# Substitutions in a nanobody designed against a BlaI/MecI/CopY family regulator

Target, a Bacteroidales transcriptional regulator of the BlaI/MecI/CopY family (possibly one domain of it): MPKLTEKEEEVMTFFWQNGRLAIRDVVALYPEPQPHFNTVSTYVHILEKKGYLTREKVGNSLAYSSAIDIEDYRKSTMKGVIRRFFDNSYMKIVSSFIKDEDISVDELKELIKIVEQNKEKK

Starting nanobody (VHH): QVQLVESGGGLVQAGGSLRLSCAASRSDGRILYWGWYRQAPGKQRELVADIFLRSHPSYADSVKGRFTIARDNAKNTAYLQMNSLKPEDTAVYYCNAFLLGGGLEGLWGQGTQVTVSS

Structure prediction before any mutation:
Amino acid sequence: MPKLTEKEEEVMTFFWQNGRLAIRDVVALYPEPQPHFNTVSTYVHILEKKGYLTREKVGNSLAYSSAIDIEDYRKSTMKGVIRRFFDNSYMKIVSSFIKDEDISVDELKELIKIVEQNKEKK
Amino acid sequence: QVQLVESGGGLVQAGGSLRLSCAASRSDGRILYWGWYRQAPGKQRELVADIFLRSHPSYADSVKGRFTIARDNAKNTAYLQMNSLKPEDTAVYYCNAFLLGGGLEGLWGQGTQVTVSS
Repeated sequence: MPKLTEKEEEVMTFFWQNGRLAIRDVVALYPEPQPHFNTVSTYVHILEKKGYLTREKVGNSLAYSSAIDIEDYRKSTMKGVIRRFFDNSYMKIVSSFIKDEDISVDELKELIKIVEQNKEKK
Repeated sequence: QVQLVESGGGLVQAGGSLRLSCAASRSDGRILYWGWYRQAPGKQRELVADIFLRSHPSYADSVKGRFTIARDNAKNTAYLQMNSLKPEDTAVYYCNAFLLGGGLEGLWGQGTQVTVSS
């Protein structure tokens, strides 16, 4: 599953909170001013192509549902991985580095950089 | 540029075993994290097992004691040993990995089918 942009993650949040939705239902969930139907349709198609949504025919129209729940999605992100294994703790990362003789100083620096980048995102 | 390729899936009787492999096509950097997900027909994709570096692996409750994740850093390969297989383990199994120097995105394989007959 490719990474979600902030706007794509916003659209996925509607599906995680509301279950199965048609595109017009997603538009209705936005605050005013709402995006155009075609804008939301584009995001839904991108998310389906990325594997985050599955389509279903409901009568004569299409609806979509999430292919991965929010908790499993969070586990699949670098922020989620670092949280699960290290509780976002520099001390736990450093402790793991001391115990794991295969970790280089350069690898430790890259892990710290990833944690810093995650903390800069709100 | 880096691709993950799963193998080792197939049809097996309940109570049997399979070993899944996930290999990175090339390694310009070191893979820090391996995860195995699965998606059964009509269900959402779920985490099965994962490991970060040489930390203790983590497992979904439904597979604890039956599945074992392992990694071989020299081969850039992860394994999922699946024992005591049940029909509810039937799914497409996907590997997920994070590559050092490859950005913050996870890499995903195309999946391998596991079918457990009763």

The site was largely helical, with a hydrophobic stretch from target Met78 to Phe86, interrupted by Arg84, and an acidic region spanning Asp100 to Glu110. The nanobody's CDRs covered both, while its framework lay against target Met1 and Ser66 to Ser76. Both chains are numbered sequentially, without an antibody numbering scheme.

All structures were modeled, and every statement about binding is a prediction drawn from those models, not a measurement. Each step altered the current lead, initially the starting nanobody, and was compared with it. Substituted residues always belong to the binder.

## Step 1: Y33R/H56S/L104Y

Tyr33 in CDR1 packed against target Val81 and Phe85 and hydrogen-bonded to Arg84. His56 in CDR2 grazed target Phe85, and Leu104 in CDR3 rested on target Ile114. The variant was strongly disfavored by the calculation and had no reliable binding mode. An arginine beside target Arg84 may have been repelled, although the three substitutions could not be separated.

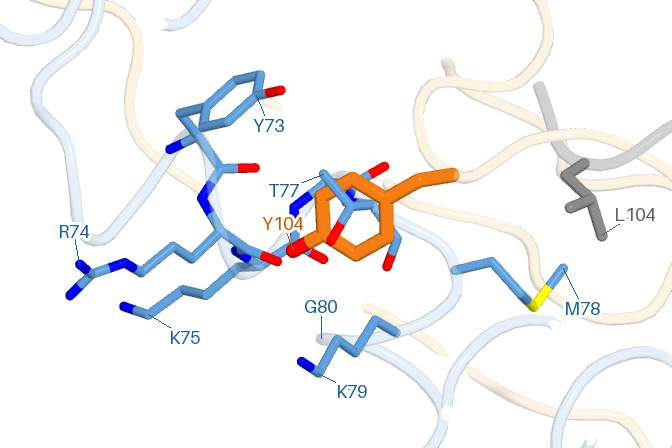
L104Y overlaid on the earlier design's pose near target Tyr73 to Gly80, with the old side chain gray, the new one orange and target residues blue. Each close-up shows one of several predicted models, with close polar atoms joined by dashes; the text goes by what most predictions agree on, which may be fewer bonds.

## Step 2: R54W/F98N

Arg54 in CDR2 formed salt bridges with target Asp100 and Asp102, while Phe98 in CDR3 lay across target Ser76, Thr77, Met78 and Val81. Predicted binding was far weaker, and the complex could not be modeled with confidence. Removing both a complementary charge and a broad hydrophobic contact was the likely cause.

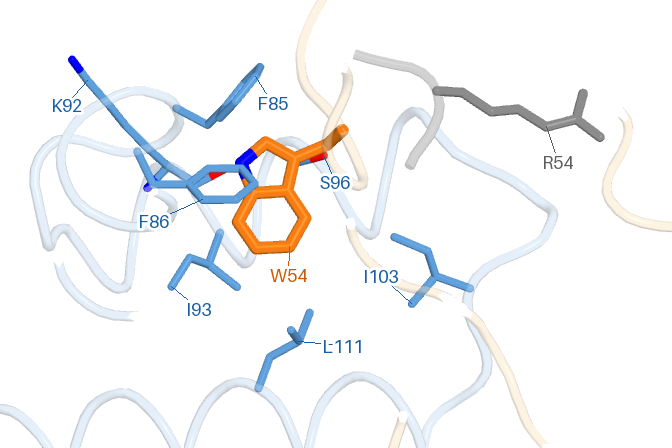
R54W overlaid on the earlier design's pose, with target Phe85, Phe86, Ser96 and Ile103.

## Step 3: P57I/E105D

Neither Pro57 in CDR2 nor Glu105 in CDR3 had a persistent target contact. This pair outperformed the starting design in silico and became the current lead. Asp105 formed a salt bridge with target Lys3, and Ile57 brushed target Phe85. Binder His56 now packed against target Phe85 and Phe86 and hydrogen-bonded to Ser96, while binder Tyr33 lost contact with Phe85. The shorter acid may have met the lysine better, and removing proline may have let CDR2 settle.

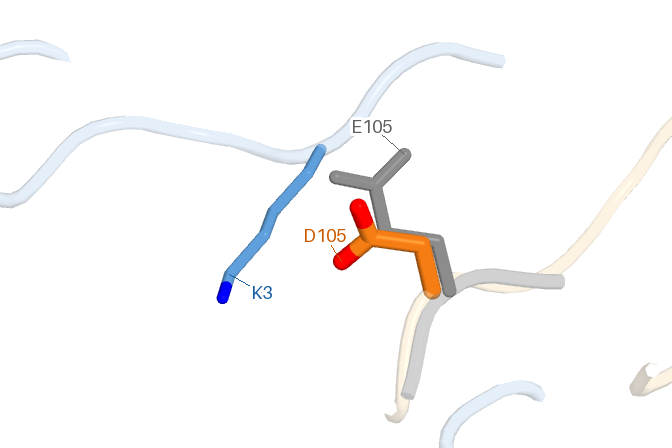
E105D beside target Lys3.

## Step 4: Y33M/H56Y

Tyr33 rested on target Val81, and His56 engaged target Phe85, Phe86 and Ser96. The variant was predicted to bind more weakly. Met33 kept the Val81 contact, and Tyr56 packed against all three of the histidine's partners, though without the hydrogen bond. Binder Phe52 lost target Ile82, whereas binder Tyr37 gained target Asp72 and binder Ser58 bonded to target Arg84. These mixed changes offered no clear explanation.

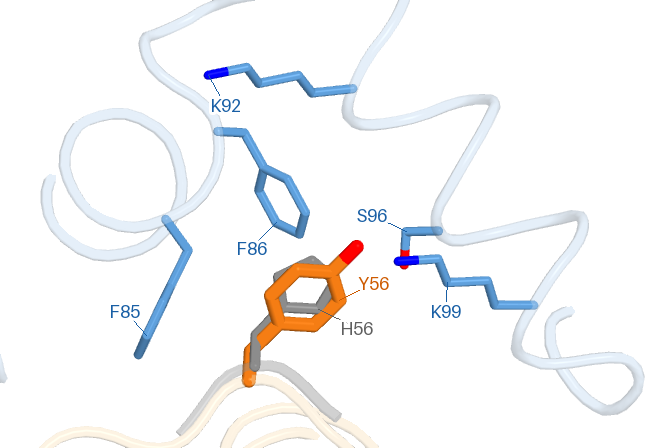
H56Y with target Phe85, Phe86, Lys92, Ser96 and Lys99.

## Step 5: D50F/H56N

Asp50 in CDR2 paired with target Arg84 and touched Phe85, close to where His56 met target Phe85, Phe86 and Ser96. The calculation heavily disfavored the variant, giving no dependable pose. Phenylalanine could not replace the salt bridge, and asparagine presumably offered less surface to the target's aromatic rings.

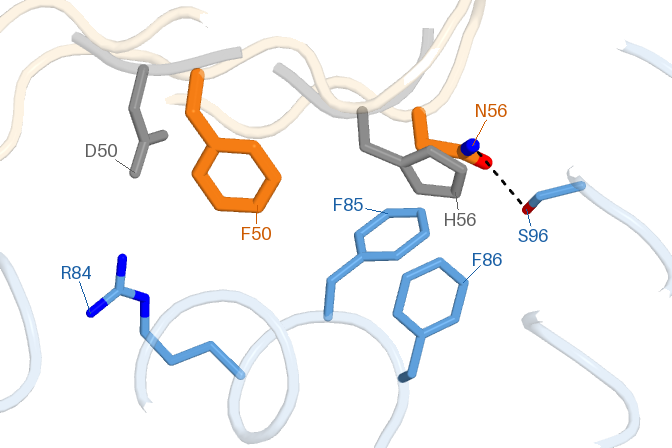
H56N and D50F with target Arg84, Phe85, Phe86 and Ser96.

## Step 6: Y33R/L53Y/L100D

Tyr33 contacted target Val81, Leu53 in CDR2 contacted target Ile103, and Leu100 in CDR3 lay against target Glu107 and Glu110. This combination underperformed badly in silico, and its placement was uncertain. Asp100 would have brought negative charge to two target glutamates, and Arg33 would again have approached target Arg84, so repulsion was plausible at both sites.

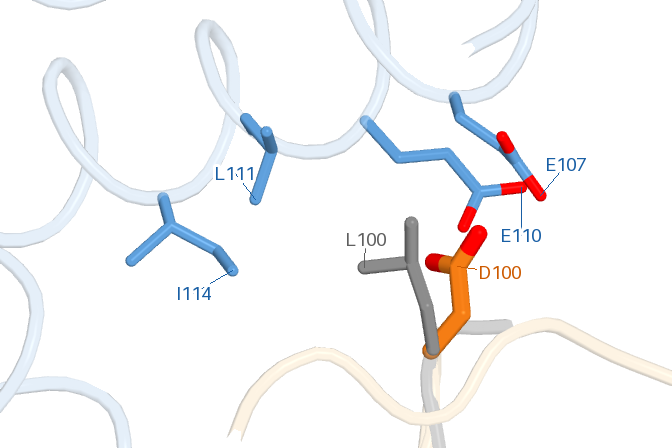
L100D overlaid on the earlier design's pose, with target Glu107, Glu110, Leu111 and Ile114.

## Step 7: L53N/I57P/F98Y

Leu53 packed against target Ile103, Ile57 skimmed target Phe85, and Phe98 covered target Ser76 to Met78 and Val81. Much weaker binding was predicted, with no trustworthy complex. Two hydrophobic contacts had been made more polar and the original proline restored, any of which could have contributed.

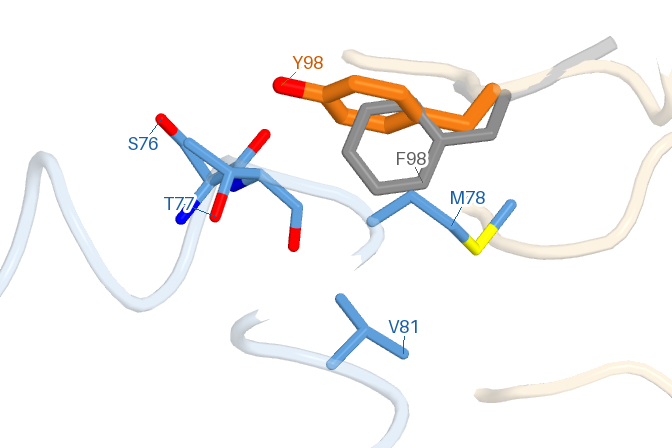
F98Y overlaid on the earlier design's pose, with target Ser76, Thr77, Met78 and Val81.

## Step 8: R54K/H56Y/G101K

Arg54 bridged target Asp100 and Asp102, His56 engaged target Phe85, Phe86 and Ser96, and Gly101 in CDR3 lightly touched target Glu110. The variant was predicted to bind more tightly and was carried forward. Lys54 retained the Asp100 salt bridge, and Tyr56 kept both the aromatic packing and the hydrogen bond to Ser96. Binder Tyr37 added packing against target Asp72. Lys101 had no stable partner, although its charge may have suited the acidic surroundings. H56Y had also appeared in step 4, so it could not be credited alone.

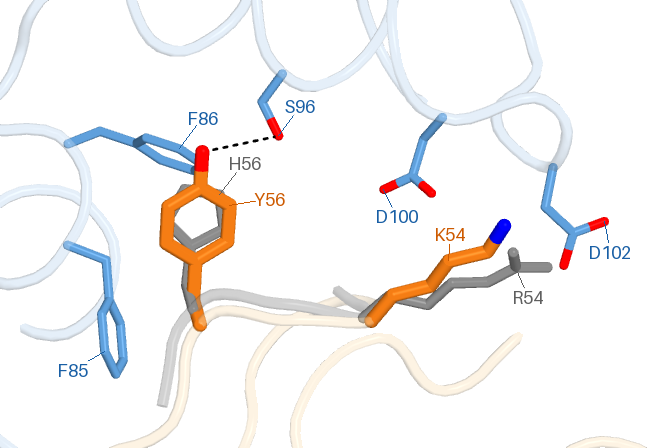
H56Y and R54K with target Phe85, Phe86, Ser96, Asp100 and Asp102.

## Step 9: D50G/F52P/Y56F

Asp50 paired with target Arg84, and Tyr56 hydrogen-bonded to target Ser96 beside Phe85 and Phe86. Between them in CDR2, Phe52 contacted target Val81, Ile82, Phe85, Phe86 and Leu111. The variant fell far below the current lead in silico and yielded no credible pose. It had probably forfeited a salt bridge, a hydrogen bond and the central hydrophobic anchor together.

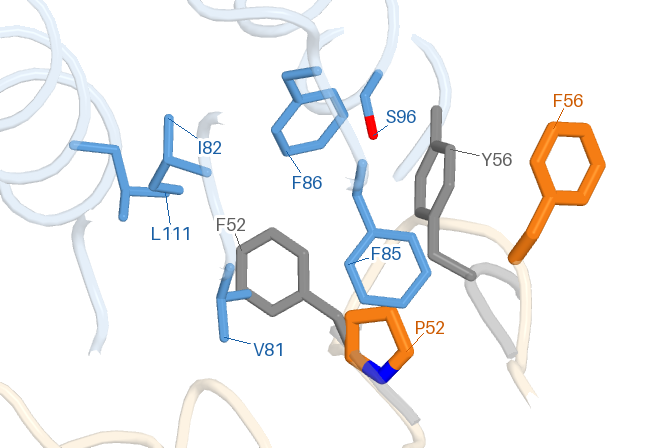
F52P and Y56F overlaid on the earlier design's pose, with target Val81, Ile82, Phe85, Phe86, Ser96 and Leu111.

## Step 10: Y33M/S58D

Tyr33 lay on target Val81, and Ser58 in CDR2 on target Phe85. The pair was sharply disfavored by the calculation, with no well-defined binding mode. Met33 had been compatible with a defined complex in step 4, which cast some suspicion on placing a charged aspartate against the phenylalanine ring.

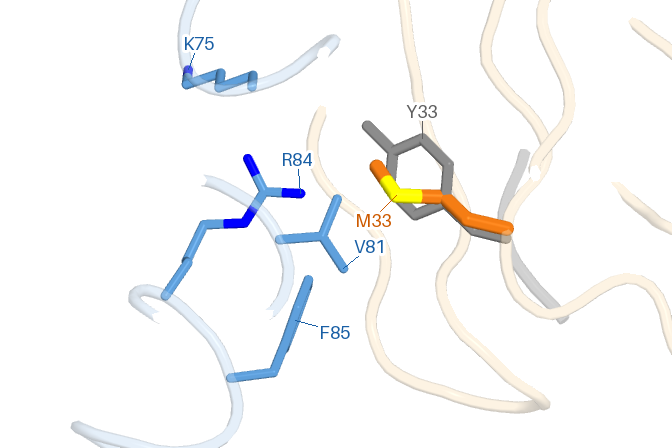
Y33M with target Lys75, Val81, Arg84 and Phe85.

## Step 11: Y33V/I57Y

Tyr33 packed against target Val81, while Ile57 made only glancing contact with target Phe85. The variant was predicted to bind much more weakly. Both new residues kept those contacts, but binder Tyr56 lost its hydrogen bond to target Ser96. A bulkier neighbor may have shifted it, though this hardly accounted for so large a decline.

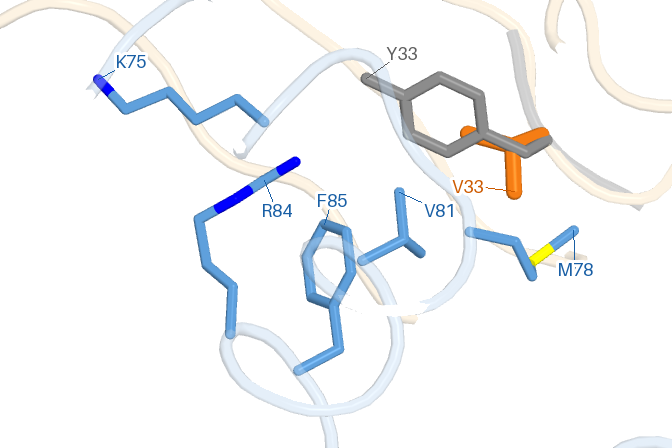
Y33V with target Lys75, Met78, Val81, Arg84 and Phe85.

## Step 12: L32Y/F52I

Leu32 in CDR1 grazed target Glu107, and Phe52 filled the patch formed by target Val81, Ile82, Phe85, Phe86 and Leu111. These substitutions underperformed by a wide margin in silico. Tyr32 reached target Phe97 and hydrogen-bonded to Glu107, but Ile52 retained only Phe85 and Phe86. Binder Phe98 also lost target Val81, and binder Tyr37 its bond to the target Asp72 backbone. The smaller, branched isoleucine apparently could not span the patch.

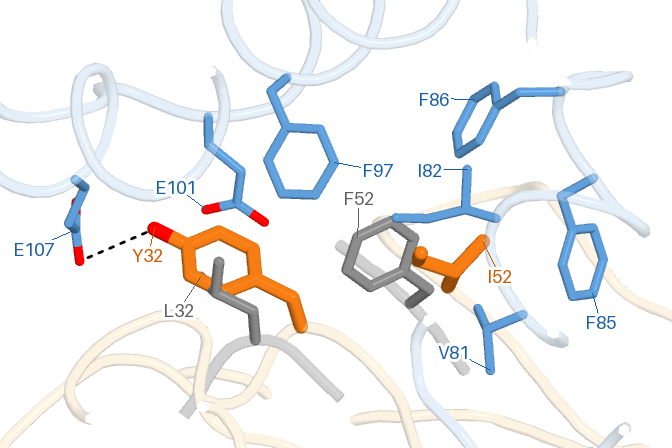
F52I and L32Y with target Val81, Ile82, Phe85, Phe86, Phe97, Glu101 and Glu107.

## Step 13: Y56H/F98D/L104R

Tyr56 engaged target Phe85, Phe86 and Ser96, Phe98 covered target Ser76 to Met78 and Val81, and Leu104 had no lasting contact. Predicted binding dropped steeply, and no pose was convincing. Because histidine had served at position 56 in earlier leads, burying an aspartate against target Met78 and Val81 seemed a likelier liability, with Arg104's role unresolved.

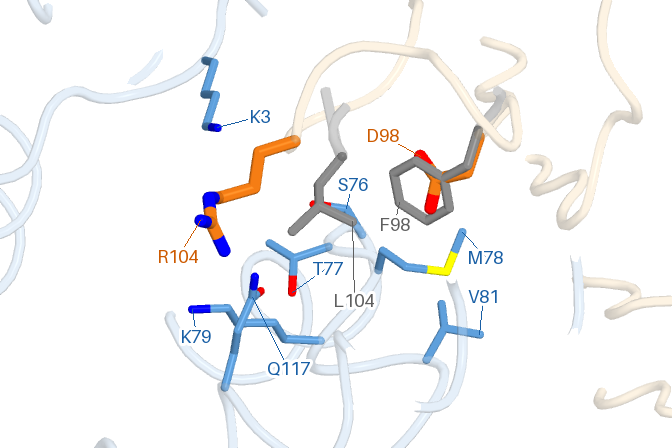
F98D and L104R overlaid on the earlier design's pose, with target Lys3, Ser76 to Lys79, Val81 and Gln117.

## Step 14: F52Y/Y56L/L100I

Phe52 and Tyr56 shared target Phe85 and Phe86, with Tyr56 also bonding to Ser96, while Leu100 lay along target Glu107, Glu110 and Leu111. The calculation strongly disfavored this set and left its placement unresolved. Tyr52 would have pushed a hydroxyl into a nonpolar patch, and Leu56 could not supply the hydrogen bond, so either may have been costly.

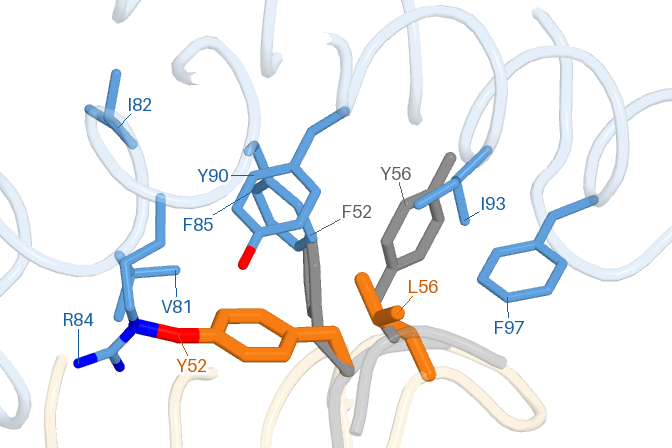
F52Y and Y56L with target Val81, Ile82, Arg84, Phe85, Tyr90, Ile93 and Phe97.

## Step 15: L32S/Y33M/L104M

Leu32 brushed target Glu107, Tyr33 rested on target Val81, and Leu104 lacked a regular partner. The variant was favored by the calculation and became the current lead. Ser32 still brushed Glu107, Met33 packed against target Ser76, and Met104 grazed target Met78. Binder Ser58 gained a hydrogen bond to target Arg84, and binder Tyr37 reached target Ile68. Binder Asp50 and Ser58 lost their packing on target Phe85, and binder Arg30 its salt bridge to target Asp102. Smaller CDR1 side chains may have allowed a better fit, but Y33M had accompanied two earlier declines, so any benefit from it depended on context.

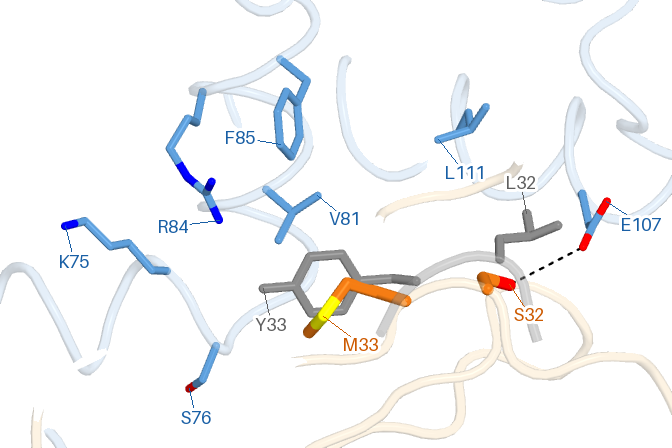
Y33M and L32S with target Lys75, Ser76, Val81, Arg84, Phe85, Glu107 and Leu111.

## Step 16: M33Q/I57M/G103W

Met33 packed against target Ser76. Ile57 skimmed target Phe85, and Gly103 in CDR3 skimmed target Met78 and Glu110. Weaker binding was predicted. Gln33 only grazed target Lys75, Val81 and Arg84, and neither Met57 nor Trp103 made firm contact. Binder Lys54 gained contacts with target Asp102, but binder Phe98 lost target Thr77. The tryptophan seemingly added bulk without useful packing.

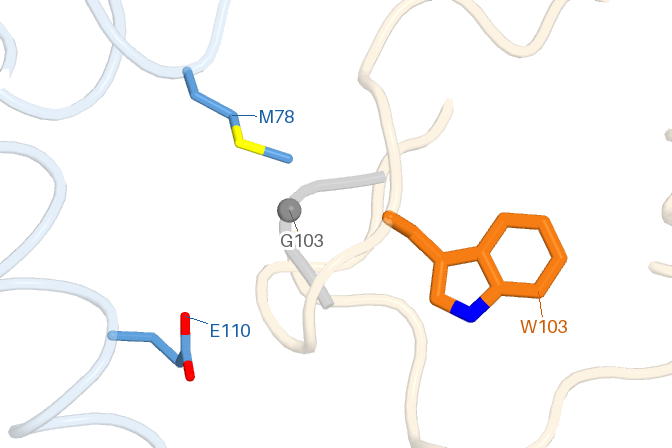
G103W with target Met78 and Glu110.

## Step 17: S58G/L100M/K101R

Ser58 hydrogen-bonded to target Arg84, Leu100 lay along target Glu107, Glu110 and Leu111, and Lys101 lightly touched target Asp106 and Glu107. The variant underperformed in silico. Gly58 could not keep the side-chain hydrogen bond, Met100 exchanged Glu110 for target Met78, and Arg101 found no steady partner. Binder Phe98 gained target Ser76 as binder Met33 lost it, and binder Asp105 lost target Met78. The missing bond to Arg84 may have contributed.

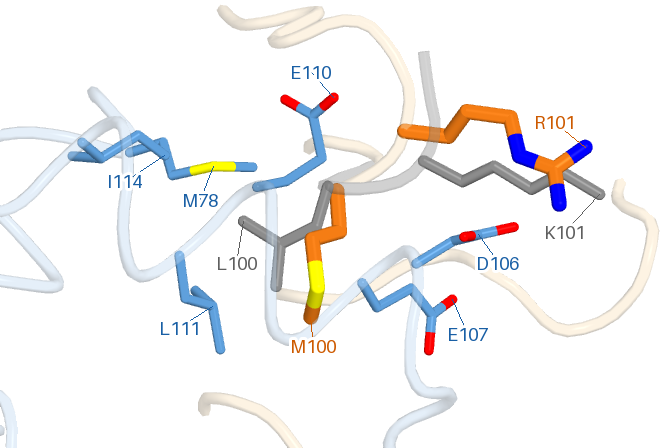
L100M and K101R with target Met78, Asp106, Glu107, Glu110, Leu111 and Ile114.

## Step 18: D50M/S58F/L100I

Asp50 and Ser58 both held target Arg84, and Leu100 packed against target Glu107, Glu110 and Leu111. The variant was predicted to bind far more weakly. Met50 packed against target Phe85, Phe58 had no consistent contact, and Ile100 merely brushed the glutamates. Binder Met33 and Tyr37 lost target Ser76, and binder Arg45 lost target Ile68. Stripping Arg84 of both polar partners while loosening the CDR3 packing probably explained the decline.

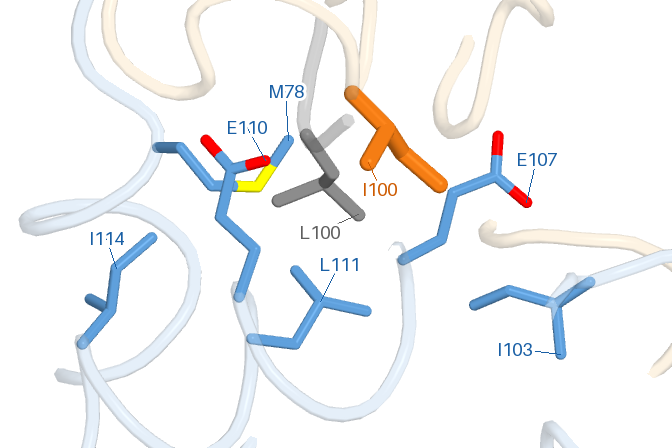
L100I with target Met78, Ile103, Glu107, Glu110, Leu111 and Ile114.

## The final design

The best design came from step 15 and carried L32S/Y33M/R54K/H56Y/P57I/G101K/L104M/E105D. It was predicted to bind far more tightly than the starting nanobody, with a confidently modeled interface.

Final sequence: QVQLVESGGGLVQAGGSLRLSCAASRSDGRISMWGWYRQAPGKQRELVADIFLKSYISYADSVKGRFTIARDNAKNTAYLQMNSLKPEDTAVYYCNAFLLKGGMDGLWGQGTQVTVSS

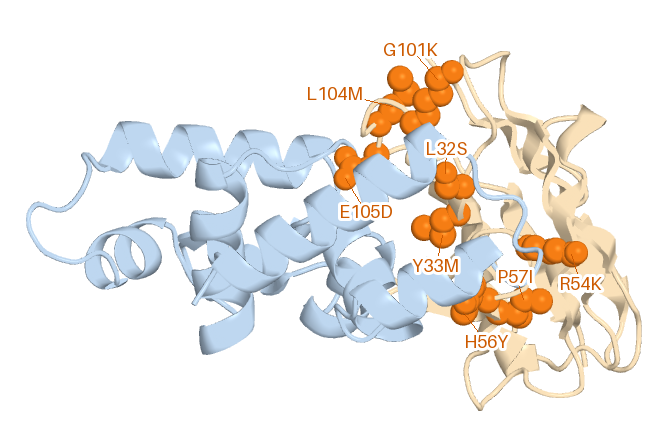
The whole final complex, with the target pale blue, the binder pale orange and side chains that differ from the start as orange spheres.

## What the predictions favored for this target

The predictions favored a hydrophobic core of binder Phe52 on target Val81, Ile82, Phe85 and Phe86, binder Phe98 on target Thr77, Met78 and Val81, and binder Leu100 along target Glu107, Glu110 and Leu111. Position 56 suited a ring able to pack against target Phe85 and Phe86 while hydrogen-bonding to Ser96, as tyrosine and histidine did.

Around this core, the favored designs matched the target's charges. Binder Asp50 and Ser58 held target Arg84, binder Asp105 paired with target Lys3, and binder Arg30 paired with target Glu107. A basic residue at position 54 faced the acidic loop, although the final Lys54 contacted target Glu101 through a backbone hydrogen bond. Framework residues Tyr37, Gln44, Arg45, Leu47 and Trp108 supplied further packing and hydrogen bonds around target Met1 and Ser66 to Ser76, and were never varied.

Every variant that replaced binder Asp50, Phe52, Leu53, Ser58, Phe98 or Leu100 was disfavored, even when the change was conservative. Since substitutions always came in groups, these were patterns rather than isolated effects. They argued against shrinking the core aromatics or making them polar, removing the partners of target Arg84, and placing like charges together, such as arginine at binder position 33 or aspartate at 100.